The target is a bacterial acetyltransferase.

Target sequence: MISLVQPGDAFLIPGLCSLLKDAVDGGASVGFLAPLSMEDANQYWQQVFPALQSGLYLWVAIKDEKIVGSVQLALCGKQNGQHRAEIQKLFVLREYRGQGVSSKLMKAAENFAFQLGRSLLVLDTEAGSDAELIYLHSGWKAAGSIPDYAKSPNGELRPTVYYYKFIQPNV

Starting minibinder sequence: SMTPEERDLWIAVELLRKLKEAKARYAASGSEDDADKVGELKEYLTYFEDLTEARAEFERREQ

Co-folded model of the target and the binder:
Amino acid sequence: MISLVQPGDAFLIPGLCSLLKDAVDGGASVGFLAPLSMEDANQYWQQVFPALQSGLYLWVAIKDEKIVGSVQLALCGKQNGQHRAEIQKLFVLREYRGQGVSSKLMKAAENFAFQLGRSLLVLDTEAGSDAELIYLHSGWKAAGSIPDYAKSPNGELRPTVYYYKFIQPNV
Amino acid sequence: SMTPEERDLWIAVELLRKLKEAKARYAASGSEDDADKVGELKEYLTYFEDLTEARAEFERREQ
């Protein structure tokens, strides 16, 4: 089940901490170094929840009465960027991979962005990742690579590729 | 100039090839990291609604 998280759903934070720790310790390049402490994971989600539905939106995937994945959509706040949004922080518990969780999360975020009139989506991912093939399949286009953009969880600097997608009525 | 359908076929075939290689590495190593890669590639393949043509093409290229 995919659910849009409300600001009052702070009871989800412990499960979200476990999810973030699993992702980072498993090598996901999402802004943290491994190993991720539960204290740092909690601090991150305590910063996210006040921002929910004020330009930041969070979905969770729930299976077996636990959080198995999440994704965030960040709206551009600039006057000249009211058409743009960013998809970020896509996680799936390693135990739950191969079950379509990522695709359901991405679709929920994209559909919501479309309903809000955001016609241009952006994301970035580590260059050379197998995920790039999936973004290409899903209609995303590569905009370019930036060398030494971010550290992987192991501390090594890696390039990042930016992708964009126009979400327009189908032709 | 590749059609969207031809591009999707190529992508799915490439993911099937990567999955076969990842399974072989996991079989040799037994490591958690290799198991995670197998799961990740399987998840990517769930983005495709029908893999019948891609599996047939993958098998043809393996001969």

The structures and binding effects described here are a prediction model's plausible guesses, and none has been measured.

The first variant carries L15P, in the binder's first helix, where the leucine rests against the target's L133. The edit is expected to reduce affinity sharply, and the model can no longer place the binder with confidence. Proline lacks a backbone NH and fits poorly inside a helix, so it probably distorts the helix as well as removing a nonpolar contact. The starting design remains the parent sequence.

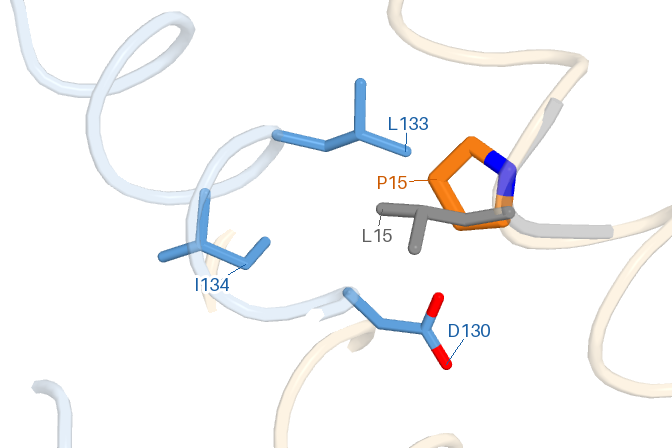
L15P laid onto the earlier design's pose near target D130, L133 and I134, with the old side chain gray, the new one orange and target residues blue. The close-ups each come from a single predicted structure, whose polar contacts are dashed; the text goes by what most predictions agree on, which may be fewer bonds.

T46S changes a threonine in the second helix that lies against the target's G100. This variant is much more likely to bind, by the model. The serine hydrogen-bonds to the G100 backbone, while the target's H137 loses its packing with binder D8 and its hydrogen bond to the backbone of binder Y47. Dropping the methyl group may let the hydroxyl approach the target's loop more easily. T46S is carried into the parent sequence.

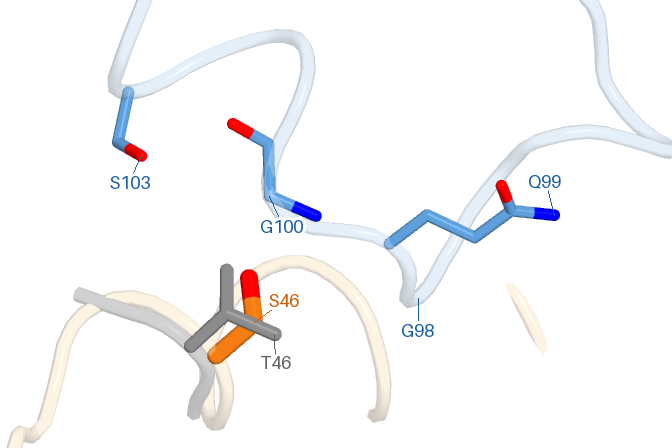
T46S beside target G98, Q99, G100 and S103.

D36A replaces a second-helix aspartate that both touches the target's R94 and forms a salt bridge with it. The edit is predicted to be neutral. Alanine still touches R94 but cannot pair with its charge, suggesting that this particular bridge adds little, as is common when water competes for the charges. The parent sequence keeps D36.

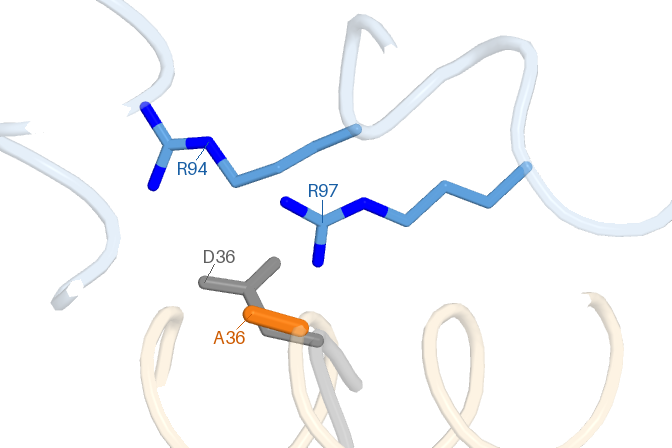
D36A with target R94 and R97.

In the loop after the second helix, F48 leans on the target's H137. With F48I, the binder is less likely to bind, by the model. Isoleucine touches both I134 and H137, but binder D8 now only packs against H137 and loses its hydrogen bond there. That loss, or the removal of a flat ring beside the histidine, may outweigh the added contact. F48 stays.

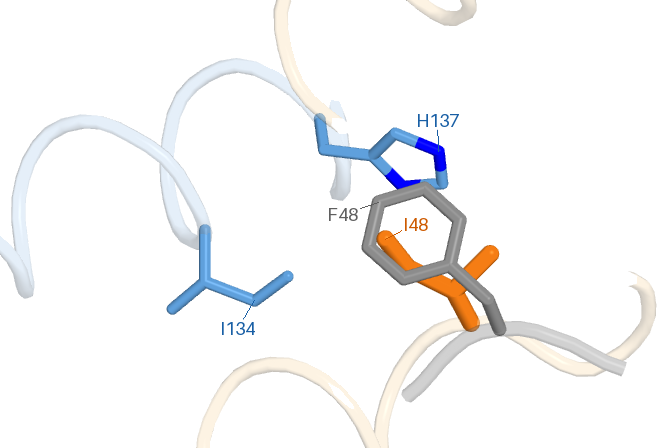
F48I next to target I134 and H137.

D8A alters the first-helix aspartate that hydrogen-bonds to the target's H137. It is predicted to be strongly deleterious, and no reliable bound arrangement emerges. Alanine has no side-chain group that can accept a hydrogen bond, so the likely reading is that this polar link helps position the first helix. The edit is dropped.

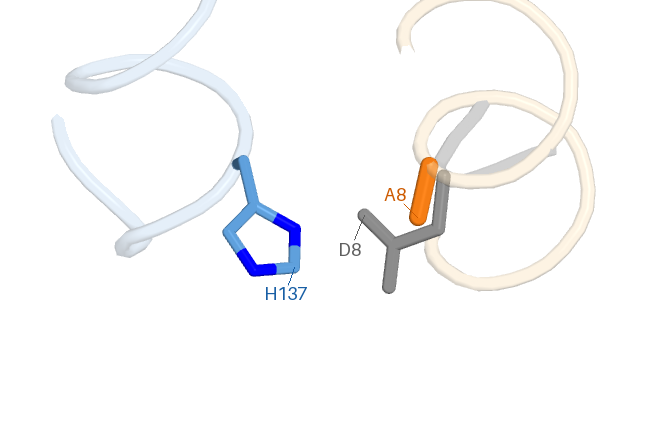
D8A overlaid on the earlier design's pose, with target H137.

Y47D edits the end of the second helix, where the tyrosine packs against the target's S102, S103 and I134 and hydrogen-bonds to S102 and the S103 backbone. A large reduction in affinity is expected. Aspartate hydrogen-bonds to S103 and H137 and touches I134 and H137, but loses S102. New polar bonds apparently cannot make up for putting a small, charged group where a broad ring lay. Y47 is retained.

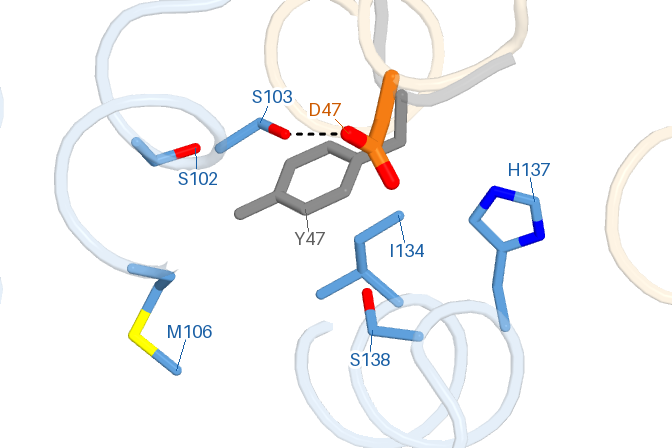
Y47D among target S102, S103, M106, I134, H137 and S138.

Y44H changes a second-helix tyrosine that covers the target's D130, A131 and I134. The model makes this variant less likely to bind. Histidine touches the same residues, so the contacts alone do not explain the result. Its smaller, more polar ring may cover the nonpolar A131 and I134 less well. The parent sequence is unchanged.

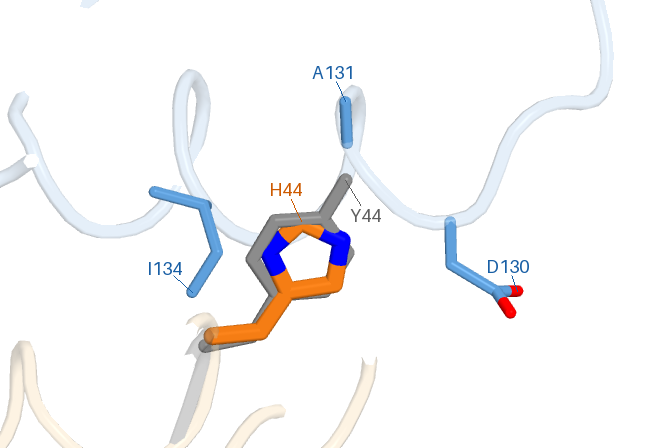
Y44H against target D130, A131 and I134.

Y47K returns to the tyrosine lying over the target's S102, S103 and I134. The edit is predicted to be highly deleterious, leaving the binder's placement uncertain. Lysine is long but flexible and has no flat face. Since aspartate also fares badly, this partly nonpolar site seems to suit neither charge. The tyrosine stays.

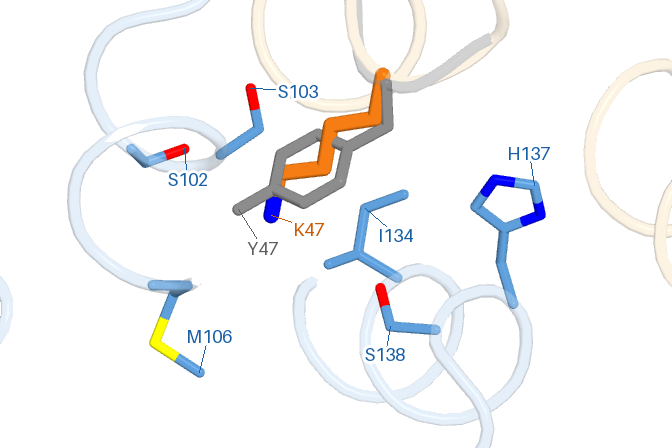
Y47K superimposed on the earlier design's pose, with target S102, S103, M106, I134, H137 and S138.

Y47Q puts an uncharged amide in place of the same ring, with its packing and its hydrogen bonds to target S102 and S103. This is expected to reduce affinity, though less severely than the charged replacements. Glutamine keeps the S102 hydrogen bond and touches S103 and I134, and binder S46 gains contact with G98. The S102 packing and the bond to the S103 backbone disappear, so glutamine probably fills the site only partly. It is not adopted.

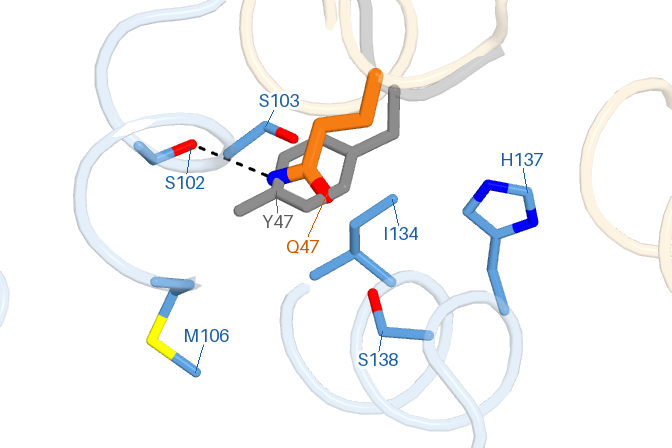
Y47Q with target S102, S103, M106, I134, H137 and S138.

L41I swaps a second-helix leucine, in contact with the target's D130, for its isomer. Predicted affinity is essentially unchanged. Isoleucine only grazes D130, which suggests that a nonpolar contact with this acidic residue contributes little. The parent sequence keeps L41.

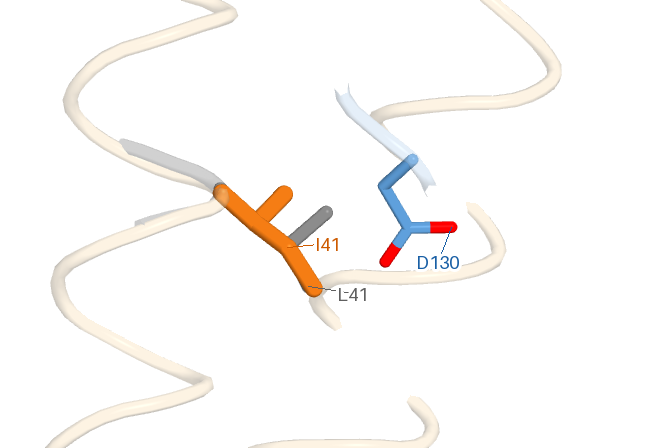
L41I near target D130.

E43T replaces a second-helix glutamate that reaches into a target loop and the start of the following helix. The glutamate packs against R97, G98 and S102, and hydrogen-bonds to the S102 side chain and the backbone of G98, Q99, V101 and S102. The variant is far less likely to bind, by the model, which finds no convincing way to seat it. Backbone NH groups at the start of a helix are natural partners for a carboxylate, and a short, uncharged threonine presumably cannot satisfy them. E43 remains.

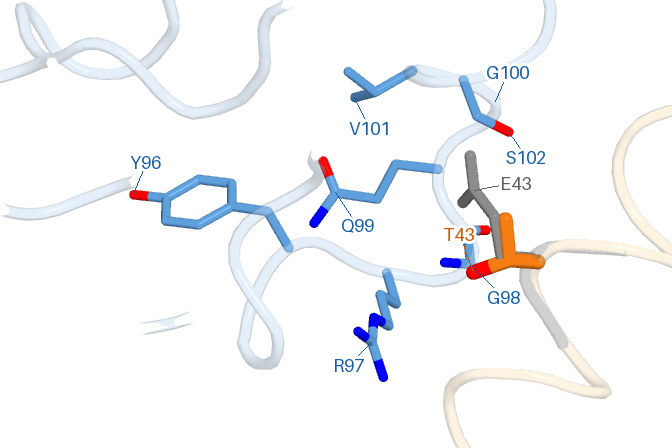
E43T laid onto the earlier design's pose, with the target stretch from Y96 to S102.

D8H offers a different polar group in place of the aspartate bonded to the target's H137. This edit is expected to reduce affinity greatly, and the predicted complex is unreliable. Histidine can form hydrogen bonds, but it is bulkier and lacks the negative charge. Taken with D8A, this points to a need for the aspartate's particular shape or charge, and D8 is kept.

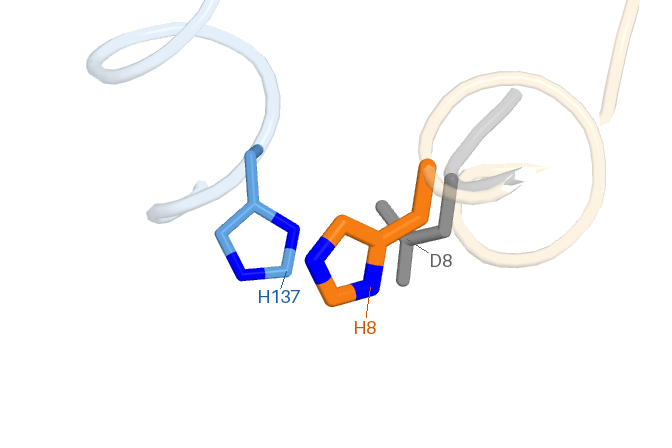
D8H overlaid on the earlier design's pose beside target H137.

E43D shortens by one methylene the glutamate that bonds along the target backbone from G98 to S102. The change is predicted to be deleterious. Aspartate still touches R97 and G98 and bonds to the G98 backbone and to S102, but the backbone bonds to Q99, V101 and S102 are gone. With the charge preserved, insufficient reach is the likely cause. The parent sequence keeps its glutamate.

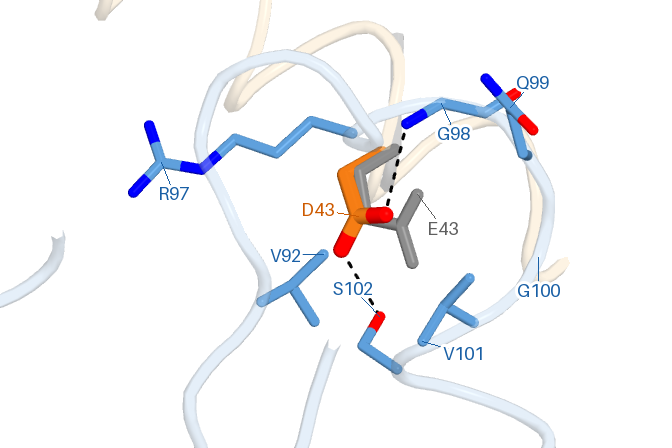
E43D with target V92 and R97 through S102.

E43S places a small hydroxyl at that position, where the glutamate engages the target's R97, G98, Q99, V101 and S102. Affinity is expected to fall. Serine retains only a hydrogen bond to the G98 backbone, again suggesting that length and a carboxylate are both needed. It fares less badly than threonine, perhaps because an unbranched side chain is easier to accommodate. It is not carried forward.

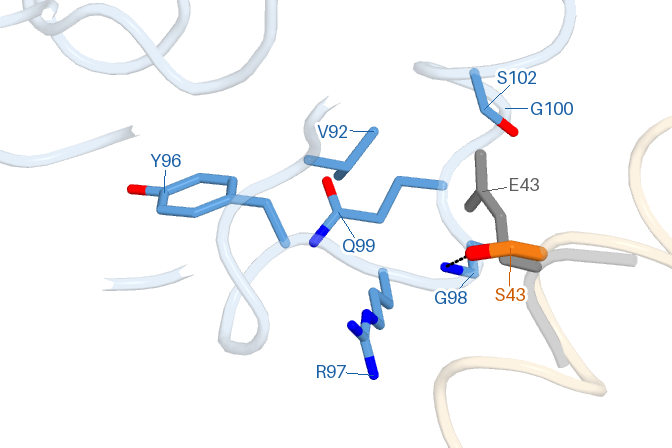
E43S with target V92, Y96, R97, G98, Q99, G100 and S102.

E32M edits a glutamate early in the second helix that, in the parent sequence, forms a salt bridge with the target's R94. By the model, the variant is less likely to bind. Methionine makes no consistent contact with the target, although binder D8 regains packing against H137. The lost charge pair is a plausible cause, though the neutral D36A shows that bridges to R94 need not all matter equally. E32 stays.

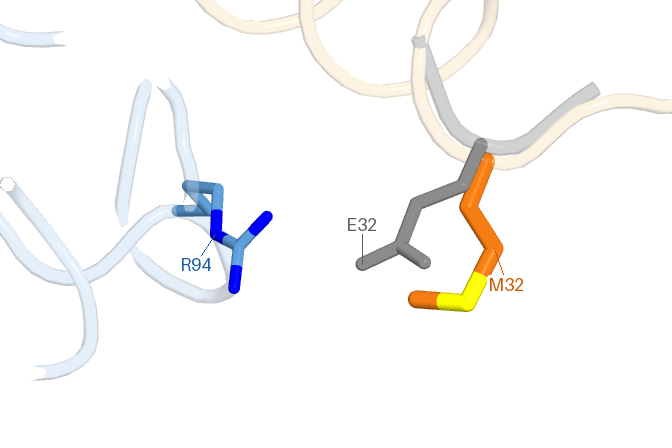
E32M near target R94.

Y47W enlarges the ring that sits on the target's S102, S103 and I134 and hydrogen-bonds to the serines. The edit is expected to enhance affinity. Tryptophan gives up the bond to the S103 backbone but keeps the one to S102, and extends its packing to M106 and S138. Binder D8 also gains packing against H137, and F48 against I134. The indole probably fills the space between the target's helices more fully while still offering a hydrogen-bond donor. Y47W joins T46S in the parent sequence.

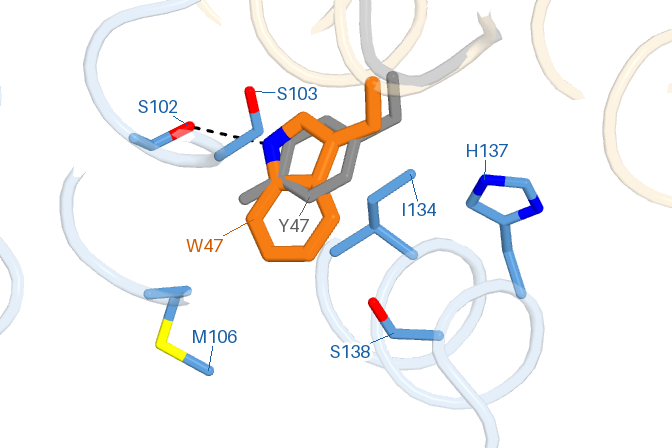
Y47W among target S102, S103, M106, I134, H137 and S138.

W47M replaces that tryptophan, which bonds to the target's S102 and spans S102, S103, M106, I134 and S138. It is predicted to be strongly deleterious. Methionine touches only S103 and I134 and makes no hydrogen bond. Binder S46 picks up G98, but the packing of D8 against H137 and of F48 against I134 is lost. Nonpolar character alone seems insufficient here, and W47 is retained.

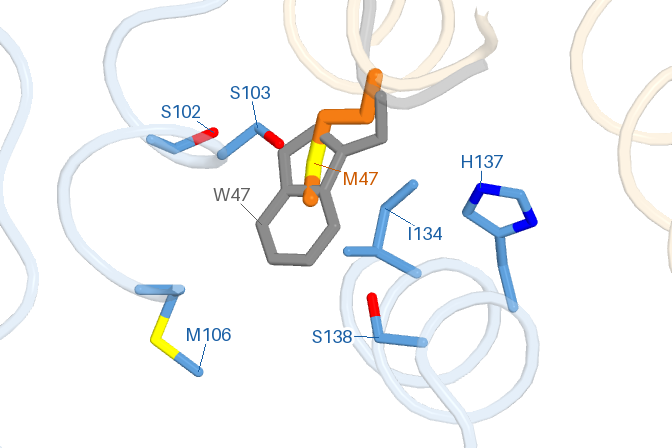
W47M with target S102, S103, M106, I134, H137 and S138.

The best design overall carries T46S and Y47W. By the model, it is much more likely to bind than the starting design, and its interface is predicted with confidence.

Final sequence: SMTPEERDLWIAVELLRKLKEAKARYAASGSEDDADKVGELKEYLSWFEDLTEARAEFERREQ

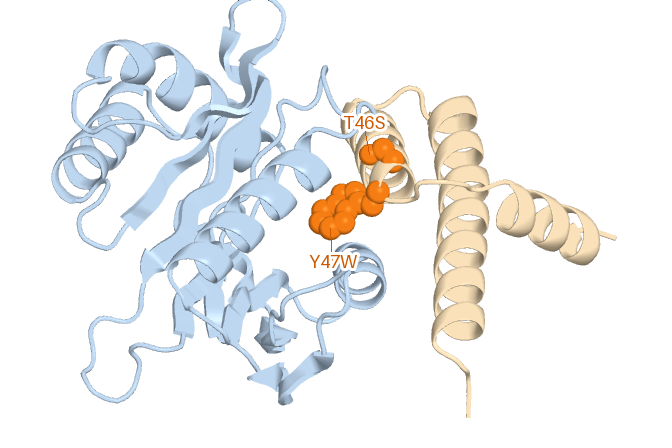
The whole final complex, with the target pale blue, the binder pale orange and the side chains that differ from the start as orange spheres.

For this target, the predictions favor a binder anchored by precise polar contacts around an aromatic center. Binder position 43 needs a glutamate, long enough to reach the target backbone from G98 to S102, and position 8 needs an aspartate facing H137. Position 47 does best with a large aromatic that can donate a hydrogen bond, tryptophan ahead of tyrosine, covering the target's S102, S103, M106, I134 and S138. Nearby, the model prefers serine at 46 against the G100 backbone, tyrosine at 44 over A131 and I134, and phenylalanine at 48 beside H137.

The first helix lays W10, I11 and L15 against the target's L133, and binder K18 and K37 pair with D130, though of these only L15 is tested. An acid at binder position 32 appears worth keeping, while positions 36 and 41 tolerate the edits tried. The predictions argue against proline within the first helix, shorter side chains at 43, charged or flexible ones at 47, and giving up the rings at 44 and 48 for smaller side chains.